# Substitutions in a nanobody directed against UPF0250 protein PP_4802

Target, UPF0250 protein PP_4802 (possibly a single domain of it): MSEPDVKSHKIEFPCDDYPIKVIGDTVVGFKDMVIEVLSKHAKVDLSTLAERQSKEGKYTTVQLHIVAESENQLHDINSALRATGIVKMVL

Starting binder, a nanobody (VHH): EVQLVESGGGLVQAGESLRLSCAASGSTSNIKFPGWYRQPPGKQREGVAAIFRNGFIGYAESVKGRFAISKANAKNTVYLQMNSLRPEDTAVYYCKVGVGGESYWGQGTQVTVSS

Predicted structure:
Amino acid sequence: MSEPDVKSHKIEFPCDDYPIKVIGDTVVGFKDMVIEVLSKHAKVDLSTLAERQSKEGKYTTVQLHIVAESENQLHDINSALRATGIVKMVL
Amino acid sequence: EVQLVESGGGLVQAGESLRLSCAASGSTSNIKFPGWYRQPPGKQREGVAAIFRNGFIGYAESVKGRFAISKANAKNTVYLQMNSLRPEDTAVYYCKVGVGGESYWGQGTQVTVSS
């Protein structure tokens, strides 16, 4: 391979193990909110759930894997997460 | 600029209920993330409940099933219904909102739950 898998723009669907990382301001219930939003759009693998906070606790990162079935699904997920008003970044 | 006034605190017995209110005044267009926080005696302030813009409601694990946050947008008021109160719920309760990238806090209302 001449290039790293960072060229994930060429995602083949379905992708059974698609990682999503969500970063936002720390508010009570942030992890549960992320899980709720993702579950409305995709099958989530809760065994892959990771949560961490920034050094001062100002930001929280939630990561988990989903079954990604289409580009439109990923777009809808991104839009739904940003509509919460608390999410800063979705990776 | 926003002013927040909490009310509804008091002394109650374990198992009873209280309803806290937080009235917002001033430049209150576009209030974000209304929430309740509490500071138990000798402890740091902790989150109790918050409303996200998409309508999702987050609760601290210790209060799930017992407390309910709600809002009345027409009144710029946020409520916290506290049921099945326990002595461990004793704290000063604060409301917090975000407006224009700034966070605003109320002055707090004391809730004391006796056994």

Residues were numbered sequentially along each chain, not by an antibody scheme. All structures and binding effects were model predictions, and experiments might show otherwise.

The site on the target comprised a loop running through Val27, Val28 and Gly29, a helix bearing Phe30, Asp32, Met33 and Glu36, and a second segment where helical Ala83 and Thr84 led into loop residues Gly85 and Ile86. The starting binder engaged it mainly through CDR2. Binder Phe52 lay against target Val27, Gly29, Phe30, Met33 and Ile86, binder Phe56 against target Asp32, Met33 and Glu36, and binder Arg53 and Asn54 against target Thr84. In CDR1, Phe33 contacted target Gly85 and Ile86, while framework Lys64 formed a salt bridge with target Asp32.

1. With p.Phe52Leu in CDR2, the nanobody was predicted to bind much more weakly, and the starting sequence remained the working design. Phe52 had occupied the hydrophobic patch around target Val27, Phe30, Met33 and Ile86. The variant could not be placed reliably, so its contacts were unknown. Leucine is also hydrophobic, but it probably lacked the broad, flat surface needed to span this patch.

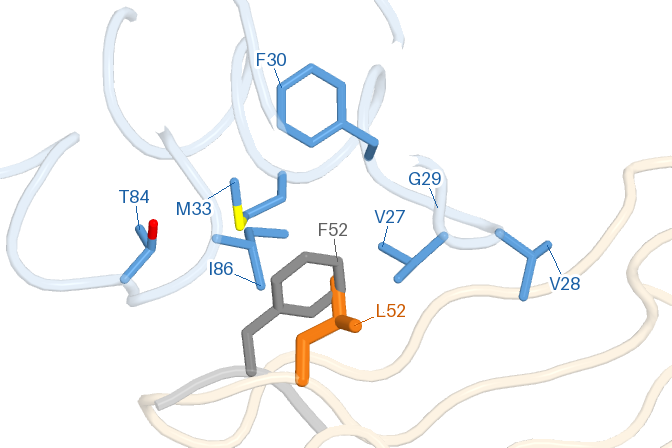
Binder p.Phe52Leu, with the old side chain in gray, the new one in orange and target residues including Val27, Phe30, Met33 and Ile86 in blue. Each close-up shows one of several predicted models, with close polar atoms joined by dashes; the discussion ignores those that don't recur across predictions.

2. The CDR2 substitution p.Gly58Tyr gave a variant predicted to bind more tightly, which became the working design. Glycine had only grazed target Val28 and Gly29, whereas tyrosine packed against these and target Asp32. Framework Tyr37 gained a hydrogen bond to the backbone of target Val28, binder Phe33 exchanged target Gly85 for Asp25 and Val27, and binder Lys64 lost its salt bridge. The ring plausibly covered surface that glycine had left bare.

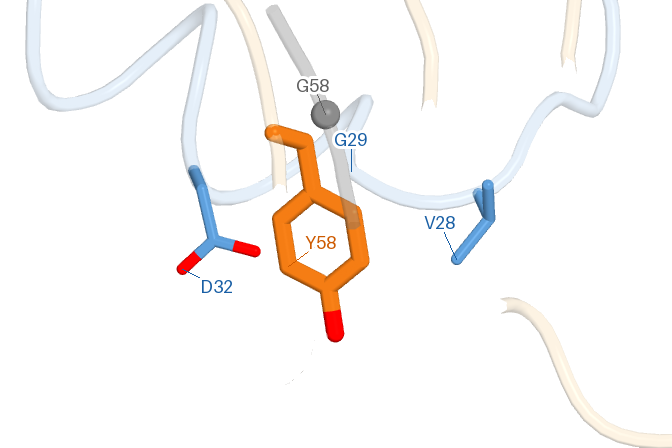
Binder p.Gly58Tyr with target Val28, Gly29 and Asp32.

3. When p.Phe52Leu was repeated in the Tyr58 background, the variant was again predicted to bind much more weakly and was discarded. Phe52 had the same partners as before, and leucine again yielded no dependable arrangement of the complex. Tyr58 apparently could not compensate for the missing ring.

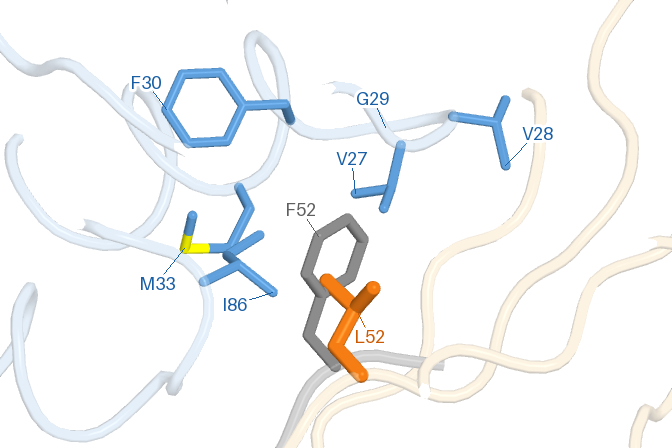
Binder p.Phe52Leu with target Val27, Val28, Gly29, Phe30, Met33 and Ile86.

4. The CDR2 variant p.Asn54Ser was predicted to bind far more weakly and was not kept. Asparagine had rested against target Thr84, but serine made no consistent contact, and binder Phe52 lost touch with target Phe30. The shorter side chain may have removed a support that kept CDR2 seated.

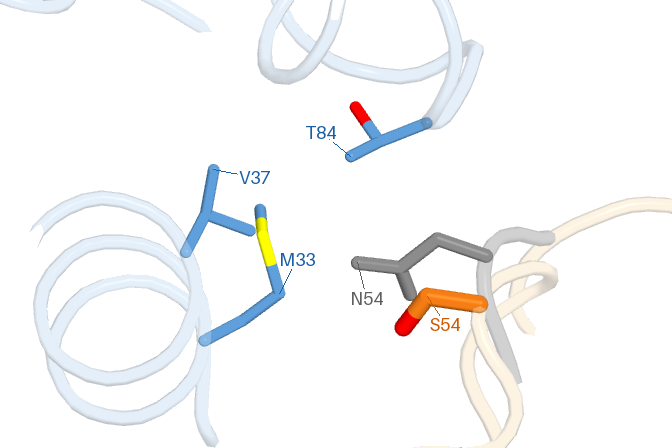
Binder p.Asn54Ser with target Met33, Val37 and Thr84.

5. In CDR3, p.Gly101Ser left predicted binding essentially unchanged, and the working design stood. A glancing contact with target Lys58 became a hydrogen bond from the binder backbone, and binder Lys32 gained a salt bridge with target Asp25. Such polar contacts may have done little more than replace interactions with water.

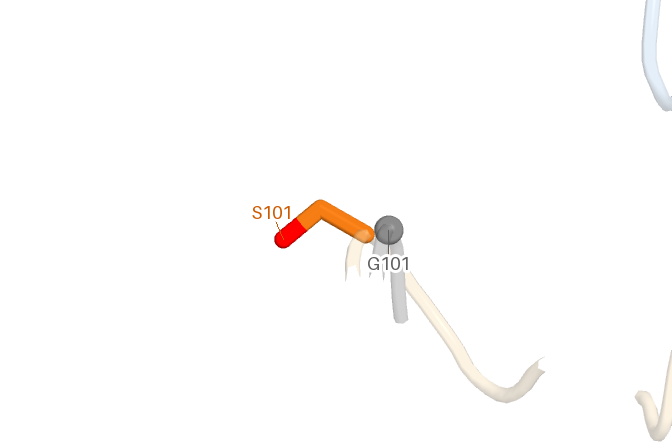
Binder p.Gly101Ser, with no target residue near enough to be drawn.

6. Combining p.Phe52Ile, p.Asn54Glu and p.Tyr58Phe in CDR2 produced a variant predicted to bind much more weakly, and none was retained. Binder Ile52 reached target Gly29 and Met33 but no longer Val27, Phe30 or Ile86. Binder Glu54 lacked the contact with target Thr84, while Phe58 preserved the packing of tyrosine. The contacts pointed to positions 52 and 54, although the trial did not separate their effects.

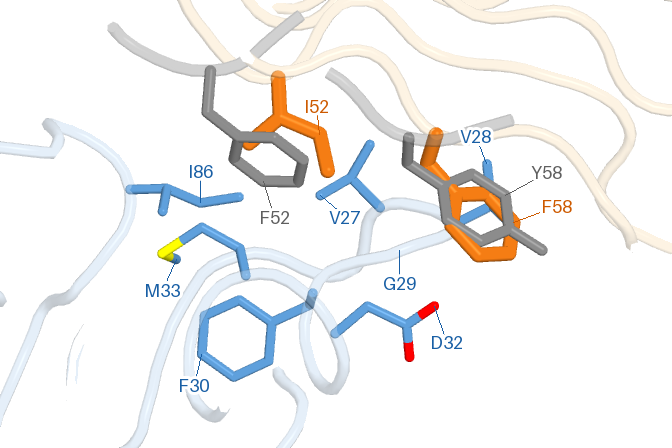
Binder p.Phe52Ile and p.Tyr58Phe with target residues including Val28, Gly29, Asp32 and Met33.

7. A variant carrying p.Asn54Lys, p.Phe56Tyr and p.Tyr58Arg was predicted to bind far more weakly and was set aside. The original CDR2 residues had contacted target Thr84 and the surface from Val28 to Glu36, but their replacements could not be positioned with confidence. Long cationic side chains may have fitted poorly despite the nearby acidic residues, though no individual substitution could be blamed.

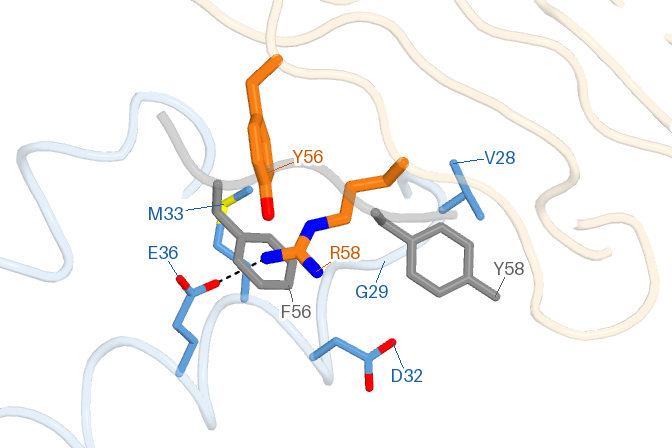
Binder p.Tyr58Arg and p.Phe56Tyr with target Val28, Gly29, Asp32, Met33 and Glu36.

8. With p.Phe52Val and p.Arg53Trp in CDR2 and p.Lys96Gln in CDR3, the nanobody was predicted to bind much more weakly, so the working design was unchanged. Beforehand, binder Phe52 had filled the hydrophobic patch, Arg53 had contacted target Thr84, and Lys96 had hydrogen-bonded to the backbone of target Thr26. No reliable complex emerged afterwards. Shrinking residue 52 was a likely contributor, given the leucine results, but was not isolated here.

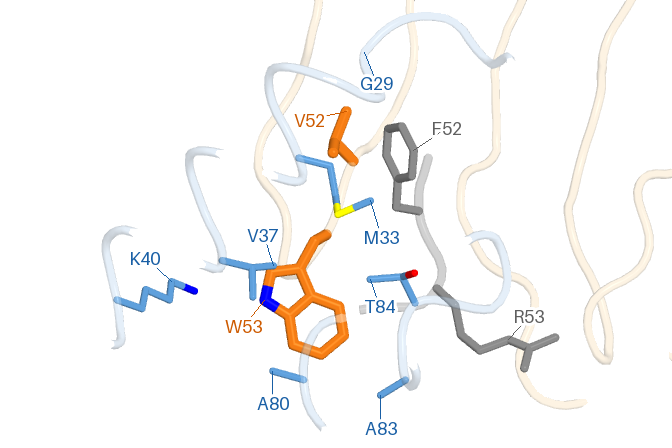
Binder p.Phe52Val and p.Arg53Trp with target residues including Gly29, Met33, Ala83 and Thr84.

9. The p.Tyr58Ala variant was predicted to bind far more weakly, and tyrosine was kept. Alanine still touched target Gly29 but fell short of Val28 and Asp32. Binder Phe33 traded target Asp25 for Gly85, and binder Arg53 gained a hydrogen bond to the backbone of target Ala83 without offsetting the loss. Together with trial 2, this suggested that position 58 needed a large side chain to cover the loop.

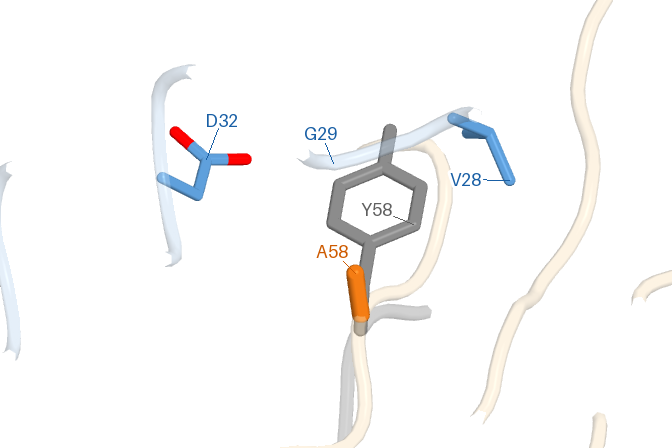
Binder p.Tyr58Ala with target Val28, Gly29 and Asp32.

10. After p.Phe56Leu in CDR2, the nanobody was predicted to bind much more weakly, and the substitution was dropped. The ring had lain along target Asp32, Met33 and Glu36, whereas the placement of the leucine variant was uncertain. As at position 52, hydrophobicity alone seemed insufficient, perhaps because a flat ring better matched the helix surface.

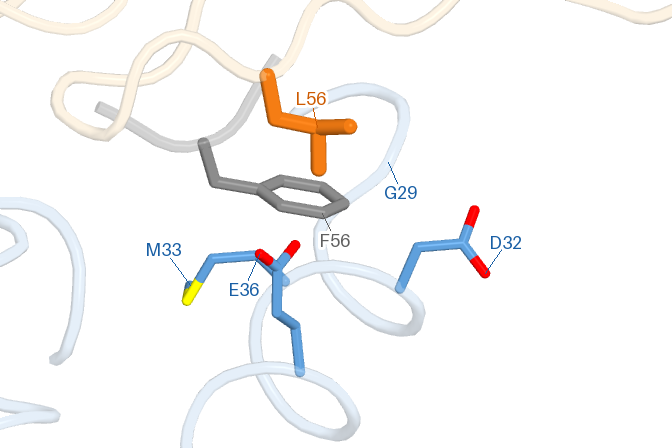
Binder p.Phe56Leu with target Gly29, Asp32, Met33 and Glu36.

11. The CDR3 variant p.Gly101Pro was predicted to bind about as tightly as the working design and was not adopted. Like serine, proline turned a marginal contact with target Lys58 into a backbone hydrogen bond, accompanied by a salt bridge between binder Lys32 and target Asp25. Similar results from such different residues implied that this side chain mattered little.

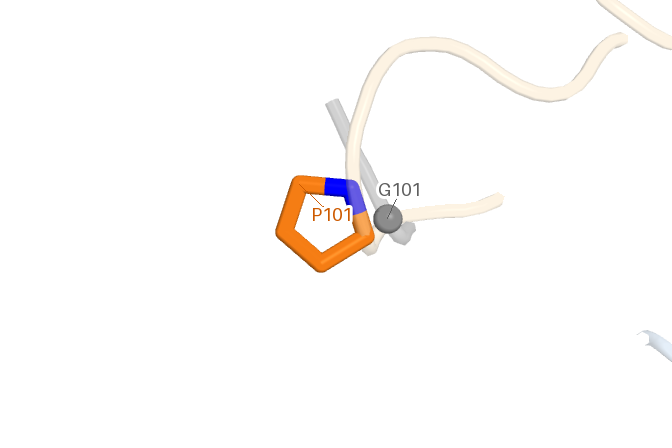
Binder p.Gly101Pro, with no target residue within drawing distance.

12. With p.Gly98Ile in CDR3, the nanobody was predicted to bind more tightly, and the substitution was carried forward. Glycine had made no lasting contact, while isoleucine packed against target Asp25, which binder Phe33 ceased to touch. The branched side chain may have covered the edge of the site or stiffened CDR3, but this exchange of contacts did not by itself explain the gain.

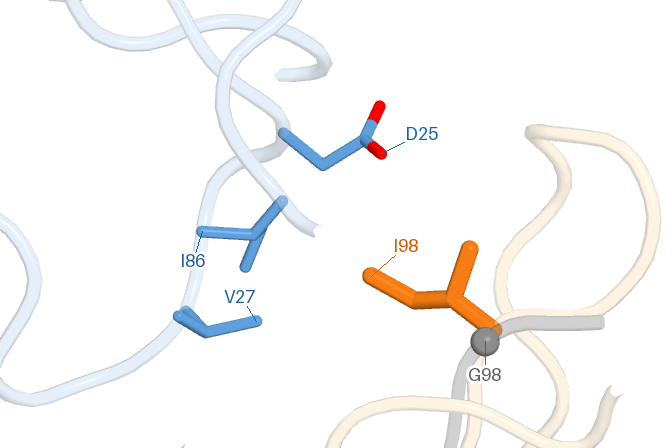
Binder p.Gly98Ile with target Asp25, Val27 and Ile86.

13. The CDR1 substitutions p.Thr28Ile, p.Lys32Ile and p.Pro34Val together gave a variant predicted to bind more tightly, and all entered the working design. Binder Lys32 had only brushed target Gly85, whereas Ile32 packed against target Gly85 and Ile86. Binder residues 28 and 34 had no persistent contact before or after. Binder Arg53 exchanged packing on target Thr84 for a hydrogen bond to the Ala83 backbone, binder Ile98 left target Asp25, and a salt bridge between binder Glu102 and target Lys58 was lost. Nonpolar packing at position 32 was a plausible cause, but could not be distinguished from effects of the other substitutions on loop shape.

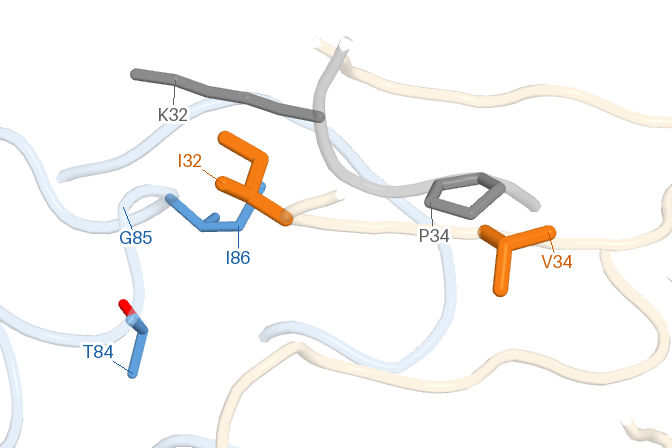
Binder p.Lys32Ile and p.Pro34Val with target Thr84, Gly85 and Ile86.

14. The CDR2 variant p.Arg53Phe was predicted to bind more weakly, and arginine stayed. Phenylalanine lay against target Thr84, but the hydrogen bond to the backbone of target Ala83 disappeared. Backbone carbonyls at the end of a helix are often free to accept hydrogen bonds, which may have favored a donor such as arginine.

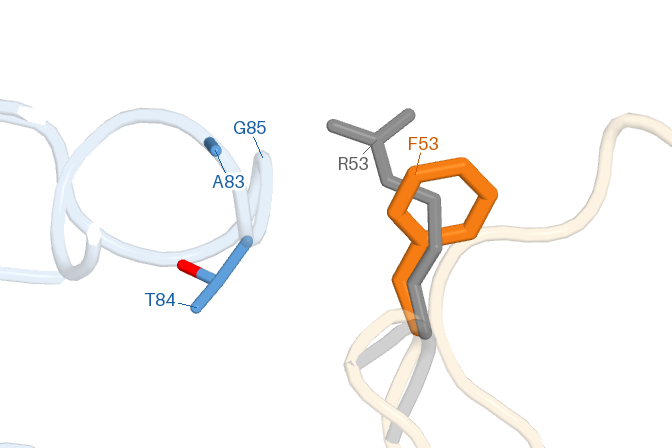
Binder p.Arg53Phe with target Ala83, Thr84 and Gly85.

15. On its own, p.Lys96Gln in CDR3 made no appreciable difference to predicted binding and was not carried forward. In this working design, lysine only skimmed target Thr26 and Val27, and glutamine only skimmed Val27. The charge appeared dispensable, hinting that the CDR2 substitutions caused the loss in trial 8, although that background differed.

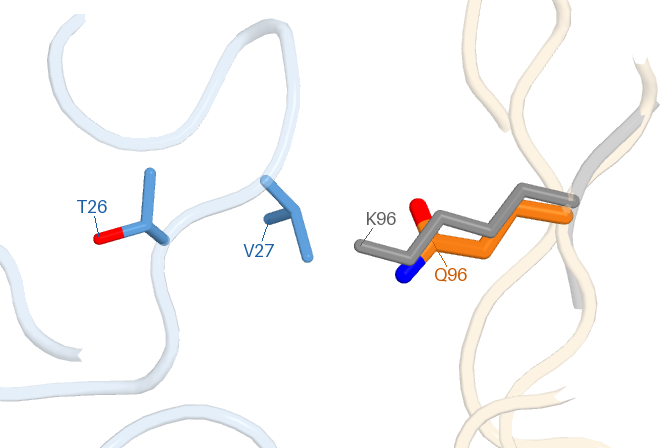
Binder p.Lys96Gln with target Thr26 and Val27.

16. With p.Ile32Pro in CDR1, predicted binding stayed about the same, and isoleucine was retained. Proline maintained the packing against target Gly85 and Ile86. Binder Phe33 gained target Val28 and binder Ile98 gained target Val27 and Ile86, while binder Phe52 lost target Ile86. Nonpolar contact seemed to have been redistributed without net benefit.

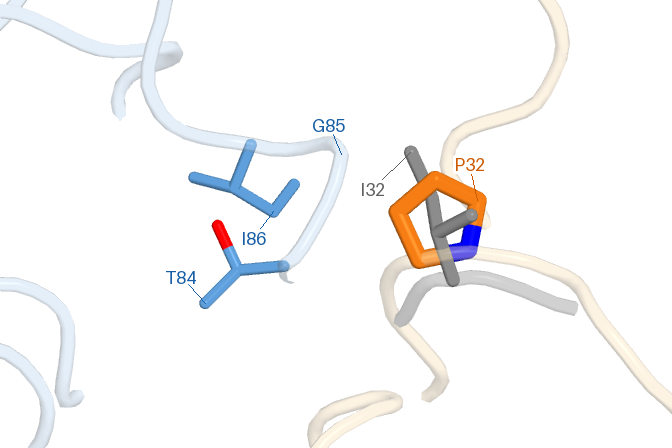
Binder p.Ile32Pro with target Thr84, Gly85 and Ile86.

17. Introducing p.Phe33Leu into CDR1 gave a nanobody predicted to bind more weakly, which was not kept. Leucine held on to target Val27 but not Ile86, and binder Phe52 lost target Phe30. The larger ring probably bridged the two target loops and may have helped position Phe52.

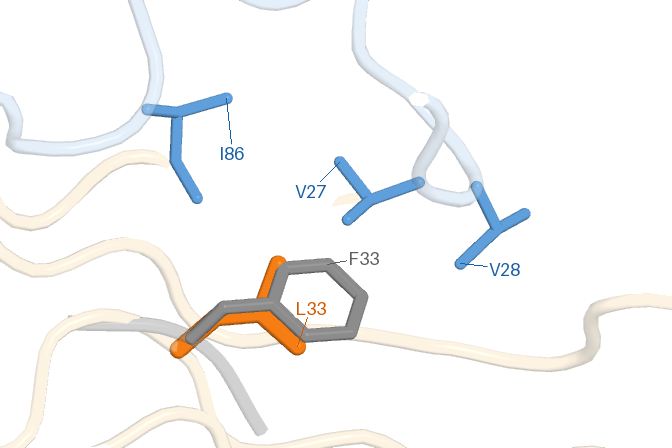
Binder p.Phe33Leu with target Val27, Val28 and Ile86.

18. The CDR1 variant p.Ile32Leu was predicted to bind about as tightly as the working design, which remained in place. Leucine also packed against target Gly85 and Ile86, and the latter gained contact with binder Ile98 while losing binder Phe52. With isoleucine, proline and leucine all comparable, the exact shape of this nonpolar side chain appeared unimportant.

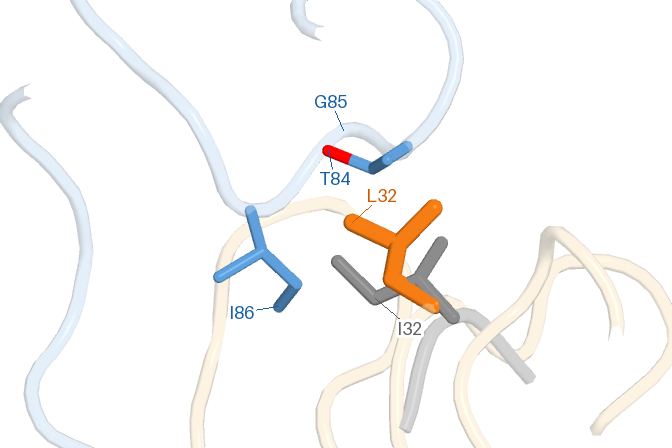
Binder p.Ile32Leu with target Thr84, Gly85 and Ile86.

19. With p.Phe56Arg in CDR2, the nanobody was predicted to bind far more weakly, and phenylalanine was kept. Arginine formed a salt bridge with target Glu36 but gave up the packing along Asp32, Met33 and Glu36, and binder Phe52 lost target Phe30. Charge pairing was apparently a poor replacement for the ring, consistent with the aromatic preference suggested by trial 10.

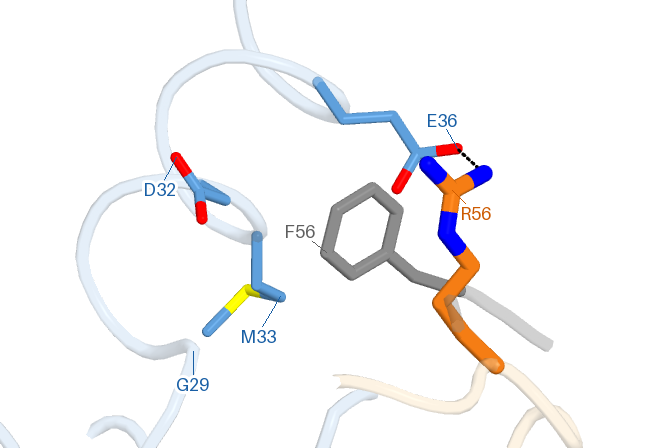
Binder p.Phe56Arg with target Gly29, Asp32, Met33 and Glu36.

The best design overall was the one reached in trial 13, carrying p.Thr28Ile, p.Lys32Ile, p.Pro34Val, p.Gly58Tyr and p.Gly98Ile. It was predicted to bind much more tightly than the starting nanobody, and its interface was modelled with confidence.

Final binder sequence: EVQLVESGGGLVQAGESLRLSCAASGSISNIIFVGWYRQPPGKQREGVAAIFRNGFIYYAESVKGRFAISKANAKNTVYLQMNSLRPEDTAVYYCKVIVGGESYWGQGTQVTVSS

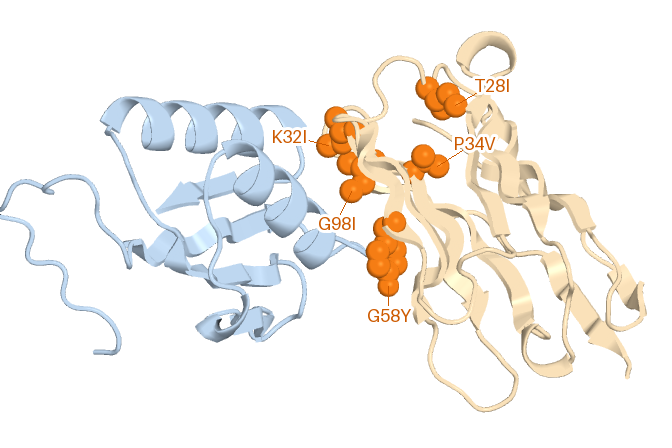
The whole final complex, with the target in pale blue, the binder in pale orange and side chains that differ from the start as orange spheres.

Against this target, the predictions favored a cluster of aromatic binder residues: Phe52 on the hydrophobic patch around target Met33, Phe56 along the helix, Tyr58 over target Val28, Gly29 and Asp32, and Phe33 across target Val27 and Ile86. Around that cluster they favored Asn54 against target Thr84 and a hydrogen-bond donor, Arg53, at the backbone of target Ala83. Framework Tyr37 bonded to the backbone of target Val28 but was never varied. Isoleucine was preferred to glycine at binder position 98, although it kept no steady contact in the final model. Several nonpolar residues served equally at binder position 32, where the gain over lysine was seen only together with Ile28 and Val34.

The predictions disfavored replacing the interface rings with smaller aliphatic residues, shortening Asn54 to serine, putting phenylalanine at position 53, and trading the packing of Phe56 for a salt bridge. Extra polar contacts at the periphery brought no predicted benefit.